The target is thioredoxin from Bacteroidota.

Target sequence: MDWFQGSPQELEDAVSGSPISAFYISTENCNVCNSLRPKIVEFFSEKFPDVHLTIFRSELYPRWSAQNSIFTAPVLLIFADGKEAMRFGRSISFSELEEKLDRLQELMG

Starting minibinder: DYYDYIYELYDIMVDALIDVLEDEERRGNRDWFYRNFGYHAEFLEELKEFNPDAYRRLLRFIIRNFLN

Computed backbone of the complex, before any changes:
């Protein structure tokens, strides 16, 4: 999973690019972000491959980040049908995340 | 230098937030600011410590345009 390097418009288009879209937001100088990132990538690839995951650095997309009230890192942000459904900070319970995503897919499916 | 990085990052983020607030004000959407106030308040506390100039710039903008 590579860092997103597209335009800000492409980042915004990704919000509605799948029924459920996930964003993992980091900053360059963030040890917690670096430690958590491989766990996030593994979680989605193994358990929710239909959810599109985008990974980017907030300092490279400051307007998008401000529009979504992202001023710290890390943040995991989940959109359903183009609307924010879930938001997690540095303390993510993967069991809670899984339960909520399972329910969200059921409601949308 | 870590403090120089954070100082610069917060300048960038304040400029971006002011741009968003100006656009939402032009659209007549002042509710966006109030709905997100908790996140803005947390950010102001970080700014006060790490970039006081950006803190004062954002606070002055908010007072002038959204309070009173």
């Amino acid at each position: 999973m590579d860092w997103f390097q597209g335009s800000p418009q492409e980042l915004e288009d990704a919000v509605s690019g799948s029924p459920i879209s996930a964003f993992y937001i980091s900053t360059e100088n963030c040890n917690v972000c670096n430690s958590l990132r491989p766990k996030i990538v593994e979680f989605f690839s193994e358990k929710f491959p239909d959810v599109h995951l985008t990974i980017f650095r907030s300092e490279l997309y400051p307007r998008w980040s401000a529009q979504n009230s992202i001023f710290t890192a890390p943040v995991l942000l989940i959109f359903a049908d183009g609307k924010e459904a879930m938001r997690f900070g540095r303390s993510i319970s993967f069991s809670e995340l899984e339960e909520k995503l399972d329910r969200l897919q059921e409601l949308m499916g | 230098d870590y403090y120089d990085y954070i100082y610069e990052l917060y300048d960038i983020m304040v400029d971006a937030l002011i741009d968003v607030l100006e656009d939402e004000e032009r659209r007549g959407n002042r509710d966006w600011f109030y709905r997100n106030f908790g996140y803005h308040a947390e950010f102001l506390e970080e700014l006060k410590e790490f970039n006081p100039d950006a803190y004062r710039r954002l606070l002055r903008f908010i007072i002038r345009n959204f309070l009173n």

All structures and outcomes below came from a predictive model, not from measurement, and real binding may differ.

## Round 1: H40F

Binder H40, in helix 2, lay against the target's loop residue F71 and was changed to phenylalanine. The calculation favored the edit, and it became the current lead. F40 kept the same partner, and its nonpolar ring probably suited that aromatic neighbor better than a polar imidazole did.

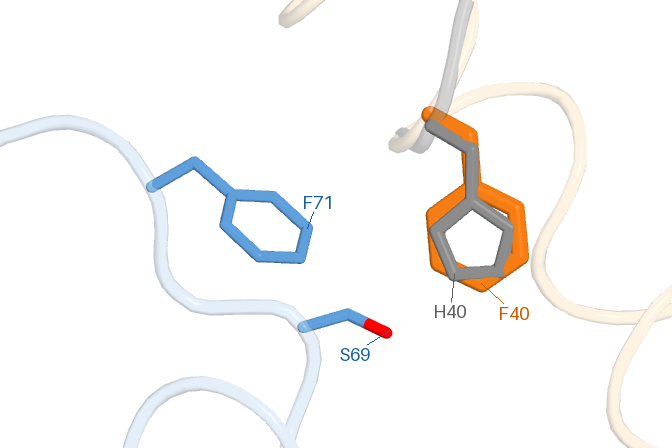
H40F beside target S69 and F71, with the old side chain gray, the new one orange and target residues blue. Only one of the repeated predictions is pictured each time, with dashes for its possible hydrogen bonds; a bond that most other predictions lack is treated as absent in the text.

## Round 2: F37A

Binder F37, also in helix 2, had no steady target contact and was shortened to alanine. Predicted affinity was higher, so the edit was carried forward. A37 made no steady contact either, but binder E46 now reached target T72, while binder M13 and Y39 left target F71. The benefit was presumably indirect, perhaps from a shift in how the helices sat.

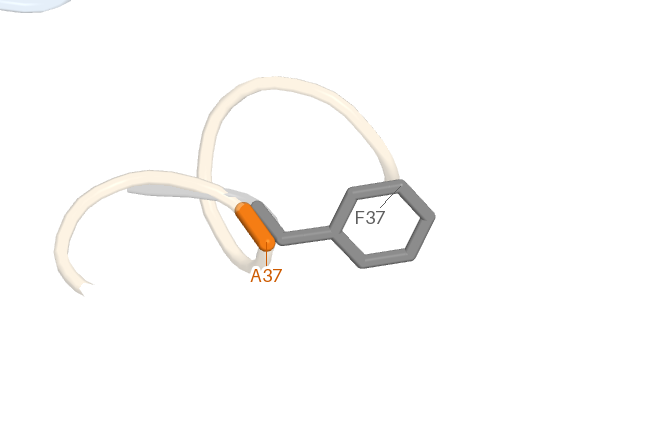
F37A, with no target residue near enough to draw.

## Round 3: L17F and F40L

Binder L17, in helix 1, and F40 both rested on target F71, and these edits swapped their side chains. The variant was predicted to bind far more weakly and was dropped. F17 touched target A66 and F71, while L40 had no steady partner. Crowding at 17 or the missing ring at 40 could have been responsible.

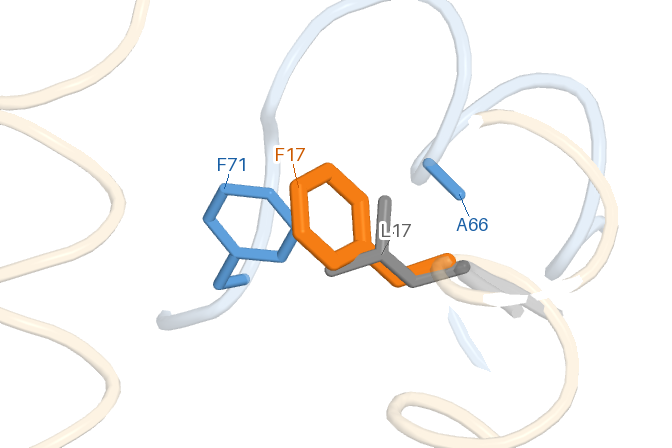
L17F near target A66 and F71.

## Round 4: L17I and F43M

Binder L17 and F43 met target F71 from different helices and became isoleucine and methionine. The calculation strongly disfavored the pair, and the current lead stayed. No reliable binding pose emerged. Both replacements were hydrophobic, suggesting that shape mattered around F71, though neither could be blamed individually.

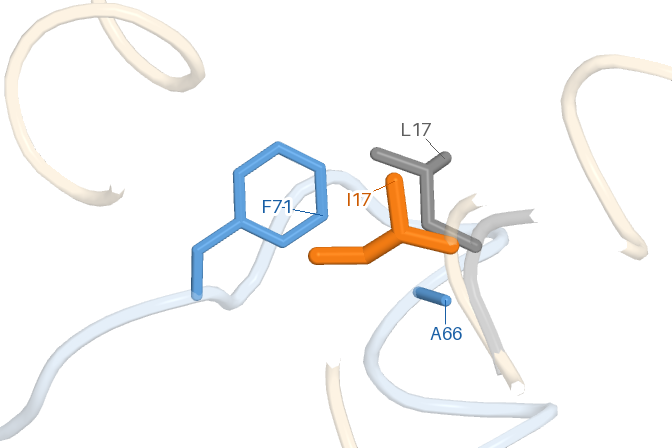
L17I near target A66 and F71.

## Round 5: Y5T

Binder Y5, early in helix 1, packed against target E28 and N29 and hydrogen-bonded to the E28 backbone and to E59. With threonine there, predicted affinity was about the same, and the edit was not kept. T5 retained the packing and hydrogen-bonded to N29 instead, which may have offset the lost bonds.

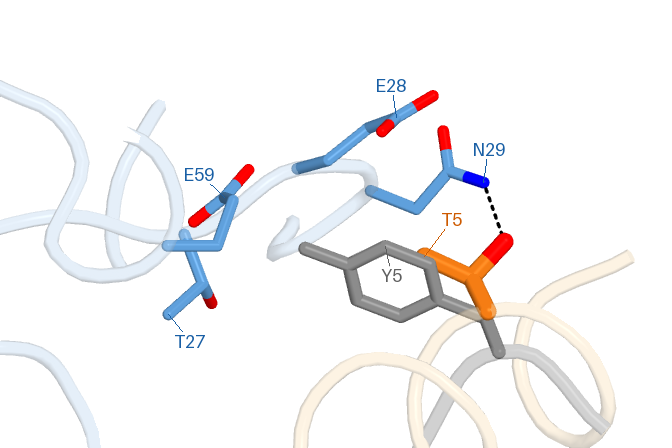
Y5T with target T27, E28, N29 and E59.

## Round 6: E46S

Binder E46, in helix 2, leaned on target T72 and was replaced by serine. The calculation showed no real preference, leaving the current lead in place. S46 lost that contact, while binder M13 and Y39 regained target F71 and binder L17 reached target A66. The T72 contact seemed dispensable or easily compensated.

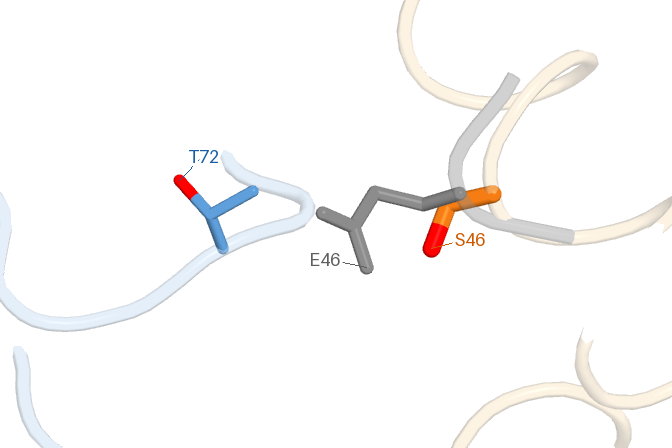
E46S near target T72.

## Round 7: L17V

Binder L17, which packed on target F71, was trimmed to valine. This design was predicted to bind more weakly and was set aside. V17 still touched F71, and binder Y39 joined it there, but the shorter, β-branched side chain probably filled the space less well.

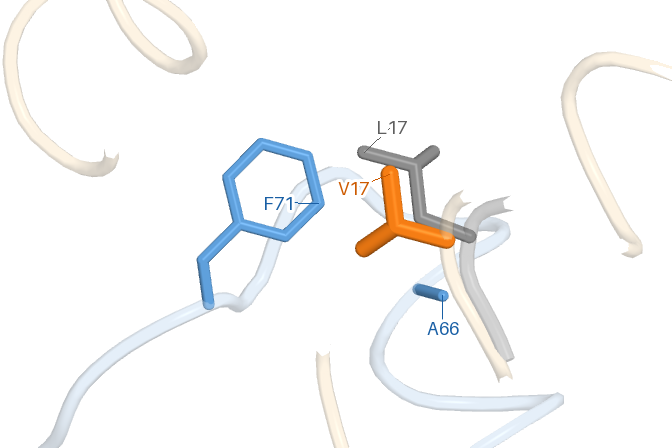
L17V beside target A66 and F71.

## Round 8: A16K

Binder A16, in helix 1, sat against the target's helical residue P62 and was changed to lysine. Predicted affinity was much lower, and the edit was discarded. The model could not place the binder with confidence. A long, charged side chain likely had no room where a methyl group had met the proline ring.

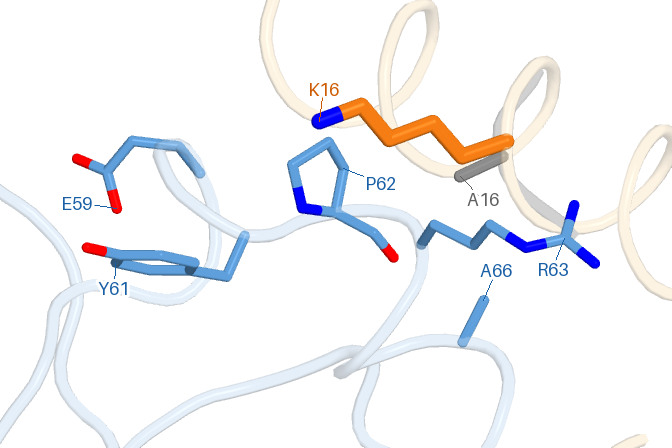
A16K laid onto the earlier design's pose, near target E59, Y61, P62, R63 and A66.

## Round 9: E46L

Binder E46, the neighbor of target T72, was changed to leucine. Predicted binding was essentially unchanged, so the current lead kept its glutamate. L46 only grazed T72. Binder M13 and L17 picked up target F71 and A66, respectively, and binder L9 lost target T27. As with serine, position 46 appeared to contribute little.

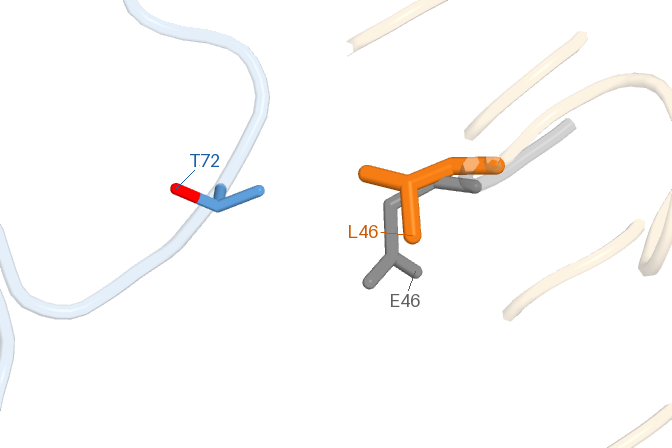
E46L near target T72.

## Round 10: M13R and F43Y

Binder M13, in helix 1, packed on target P62, and binder F43 on target F71; they became arginine and tyrosine. The pair was heavily disfavored by the calculation and went no further. The complex had no dependable pose. Each edit brought a polar group to a nonpolar contact, and either might have been costly to bury.

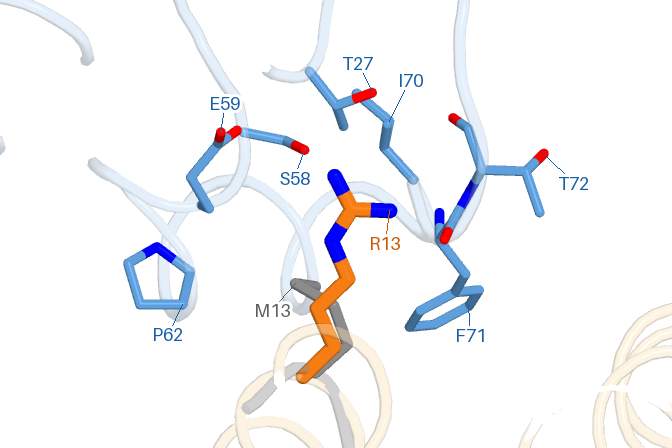
M13R laid onto the earlier design's pose, among target T27, S58, E59, P62, I70, F71 and T72.

## Round 11: F40K

Lysine replaced binder F40, whose ring lay on target F71. The result was predicted to bind much more weakly, and F40 was retained. No trustworthy pose was found. Lysine probably gave up the ring packing while bringing a positive charge near target R87.

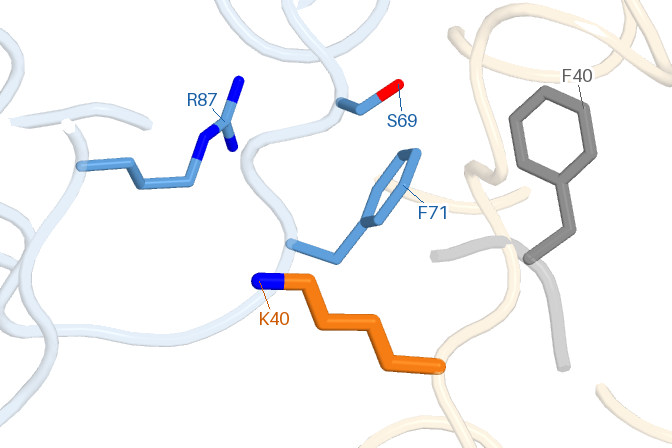
F40K laid onto the earlier design's pose, near target S69, F71 and R87.

## Round 12: V20W

Binder V20, in helix 1, nestled against R63, A66 and Q67 of the target helix and was enlarged to tryptophan. Predicted affinity was far lower, so valine stayed. The binder's placement became uncertain, most likely because the indole was too bulky for such a close approach between helices.

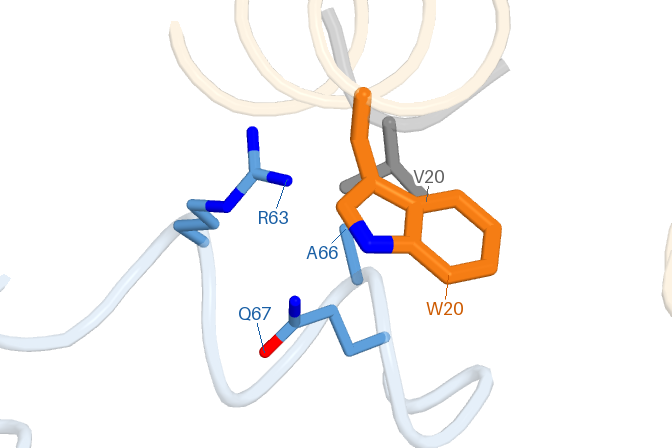
V20W laid onto the earlier design's pose, against target R63, A66 and Q67.

## Round 13: L17F

Binder L17, on target F71, was again changed to phenylalanine, now by itself. The calculation strongly disfavored it, and the current lead stood. F17 still met F71, but binder E46 lost target T72. With valine also disfavored, the site seemed to fit leucine's size and shape. This edit alone could have accounted for round 3, leaving the effect of F40L unknown.

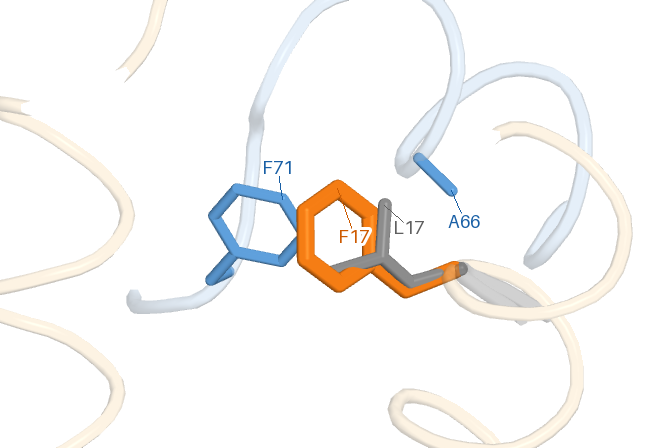
L17F beside target A66 and F71.

## Round 14: Y5Q and F43W

Binder Y5, which touched target E28, N29 and E59, became glutamine, and binder F43, on target F71, became tryptophan. The variant was predicted to bind more weakly and was not adopted. Q5 made only a hydrogen bond to N29, while W43 spanned F71 and T72. Binder M13 regained F71, and binder E46 lost T72. Lost packing at 5 or extra bulk at 43 may have been the cause.

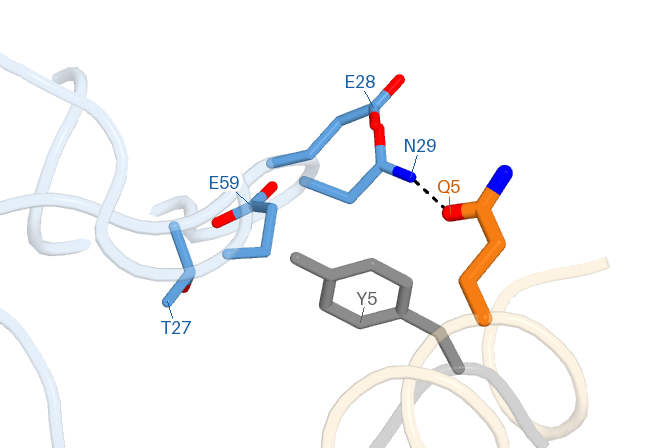
Y5Q with target T27, E28, N29 and E59.

## Round 15: Y5T and L9I

Binder Y5, by target E28, N29 and E59, again became threonine, and binder L9, which packed on target T27 and E59, became isoleucine. Predicted affinity was higher, and the pair formed the new current lead. T5 packed on E28 and N29 and hydrogen-bonded to N29, I9 kept leucine's partners, and binder Y10 reached target T72. Since Y5T alone had been neutral, isoleucine's shape probably helped, either by itself or together with the smaller residue at 5.

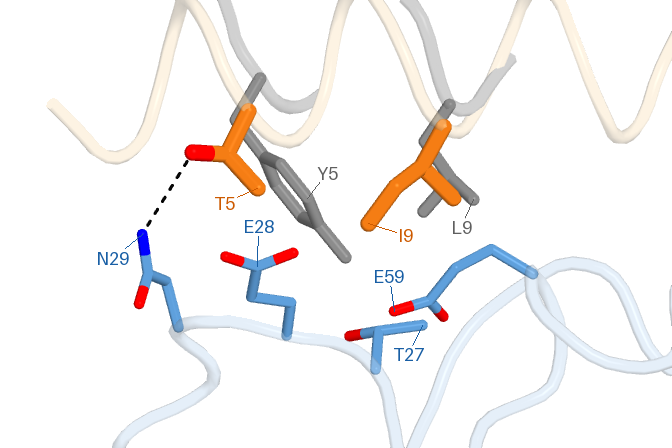
Y5T and L9I with target T27, E28, N29 and E59.

## Round 16: D4E and I6S

Binder D4 and I6, early in helix 1, had no steady target contacts and became glutamate and serine. The design was predicted to bind far more weakly and was dropped. E4 packed on target N31 and hydrogen-bonded to its backbone, while S6 found no partner. Binder M13 and Y39 gained target F71, but binder T5, Y10 and M13 lost their packing on target N29, T72 and P62, respectively. Helix 1 may have slipped, and either edit could have moved it.

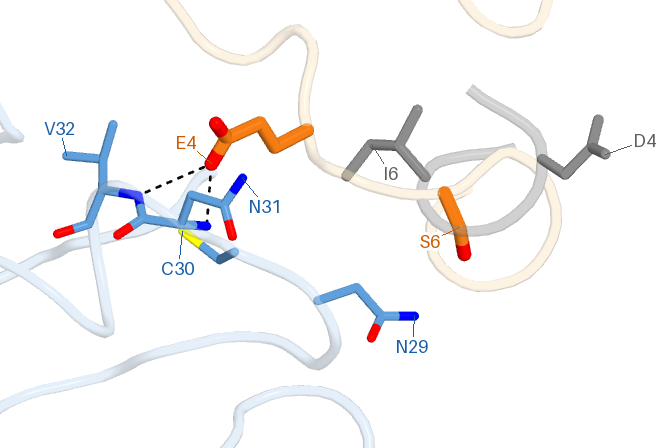
D4E and I6S near target N29, C30, N31 and V32, with the old binder laid onto the new pose.

## Round 17: N36S

Binder N36, in helix 2, hydrogen-bonded to the target's loop residue S69 and was shortened to serine. Predicted affinity was lower, so asparagine remained. S36 still bonded to S69, and binder Y39 gained target F71, so the contacts did not explain the decline.

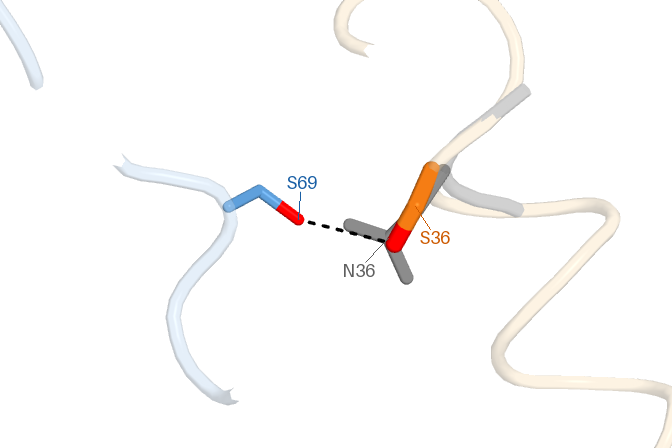
N36S beside target S69.

## The final design

The best design was the current lead from round 15, carrying Y5T, L9I, F37A and H40F. It was predicted to bind far more tightly than the start, with a confidently modelled interface.

Final sequence: DYYDTIYEIYDIMVDALIDVLEDEERRGNRDWFYRNAGYFAEFLEELKEFNPDAYRRLLRFIIRNFLN

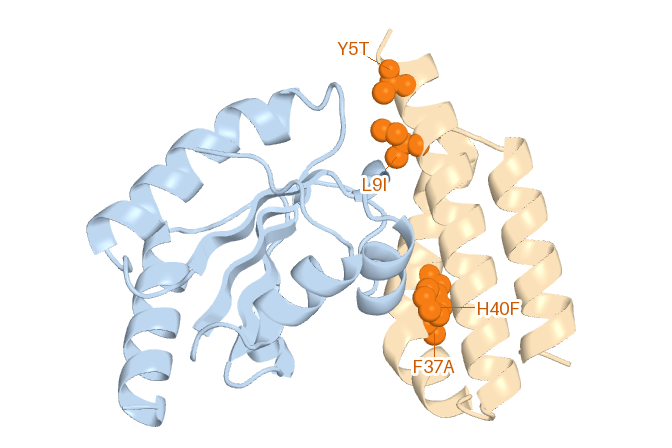
The final complex, with the target pale blue, the binder pale orange and side chains that differ from the start as orange spheres.

## What this target wants

The predictions favored well-fitted nonpolar side chains around target F71: leucine at binder 17 rather than valine or phenylalanine, and phenylalanine at 40 rather than histidine or lysine. Binder F43 completed this cluster, though it was only ever changed alongside other edits.

Along the target helix, the calculation preferred compact residues at binder 16 and 20, with I12 and M13 also covering target P62. Lysine at 16 and tryptophan at 20 were the substitutions to avoid. A salt bridge from binder D23 to target R63 was present but untested.

Toward the edges, the predictions favored binder T5 with I9 against target T27 to N29 and E59, asparagine over serine at 36 for target S69, and alanine over phenylalanine at the noncontacting position 37. Binder 46 tolerated acidic, small polar and nonpolar residues alike. Across the interface, keeping the close fit at target P62 and F71 appeared to matter more than adding contacts.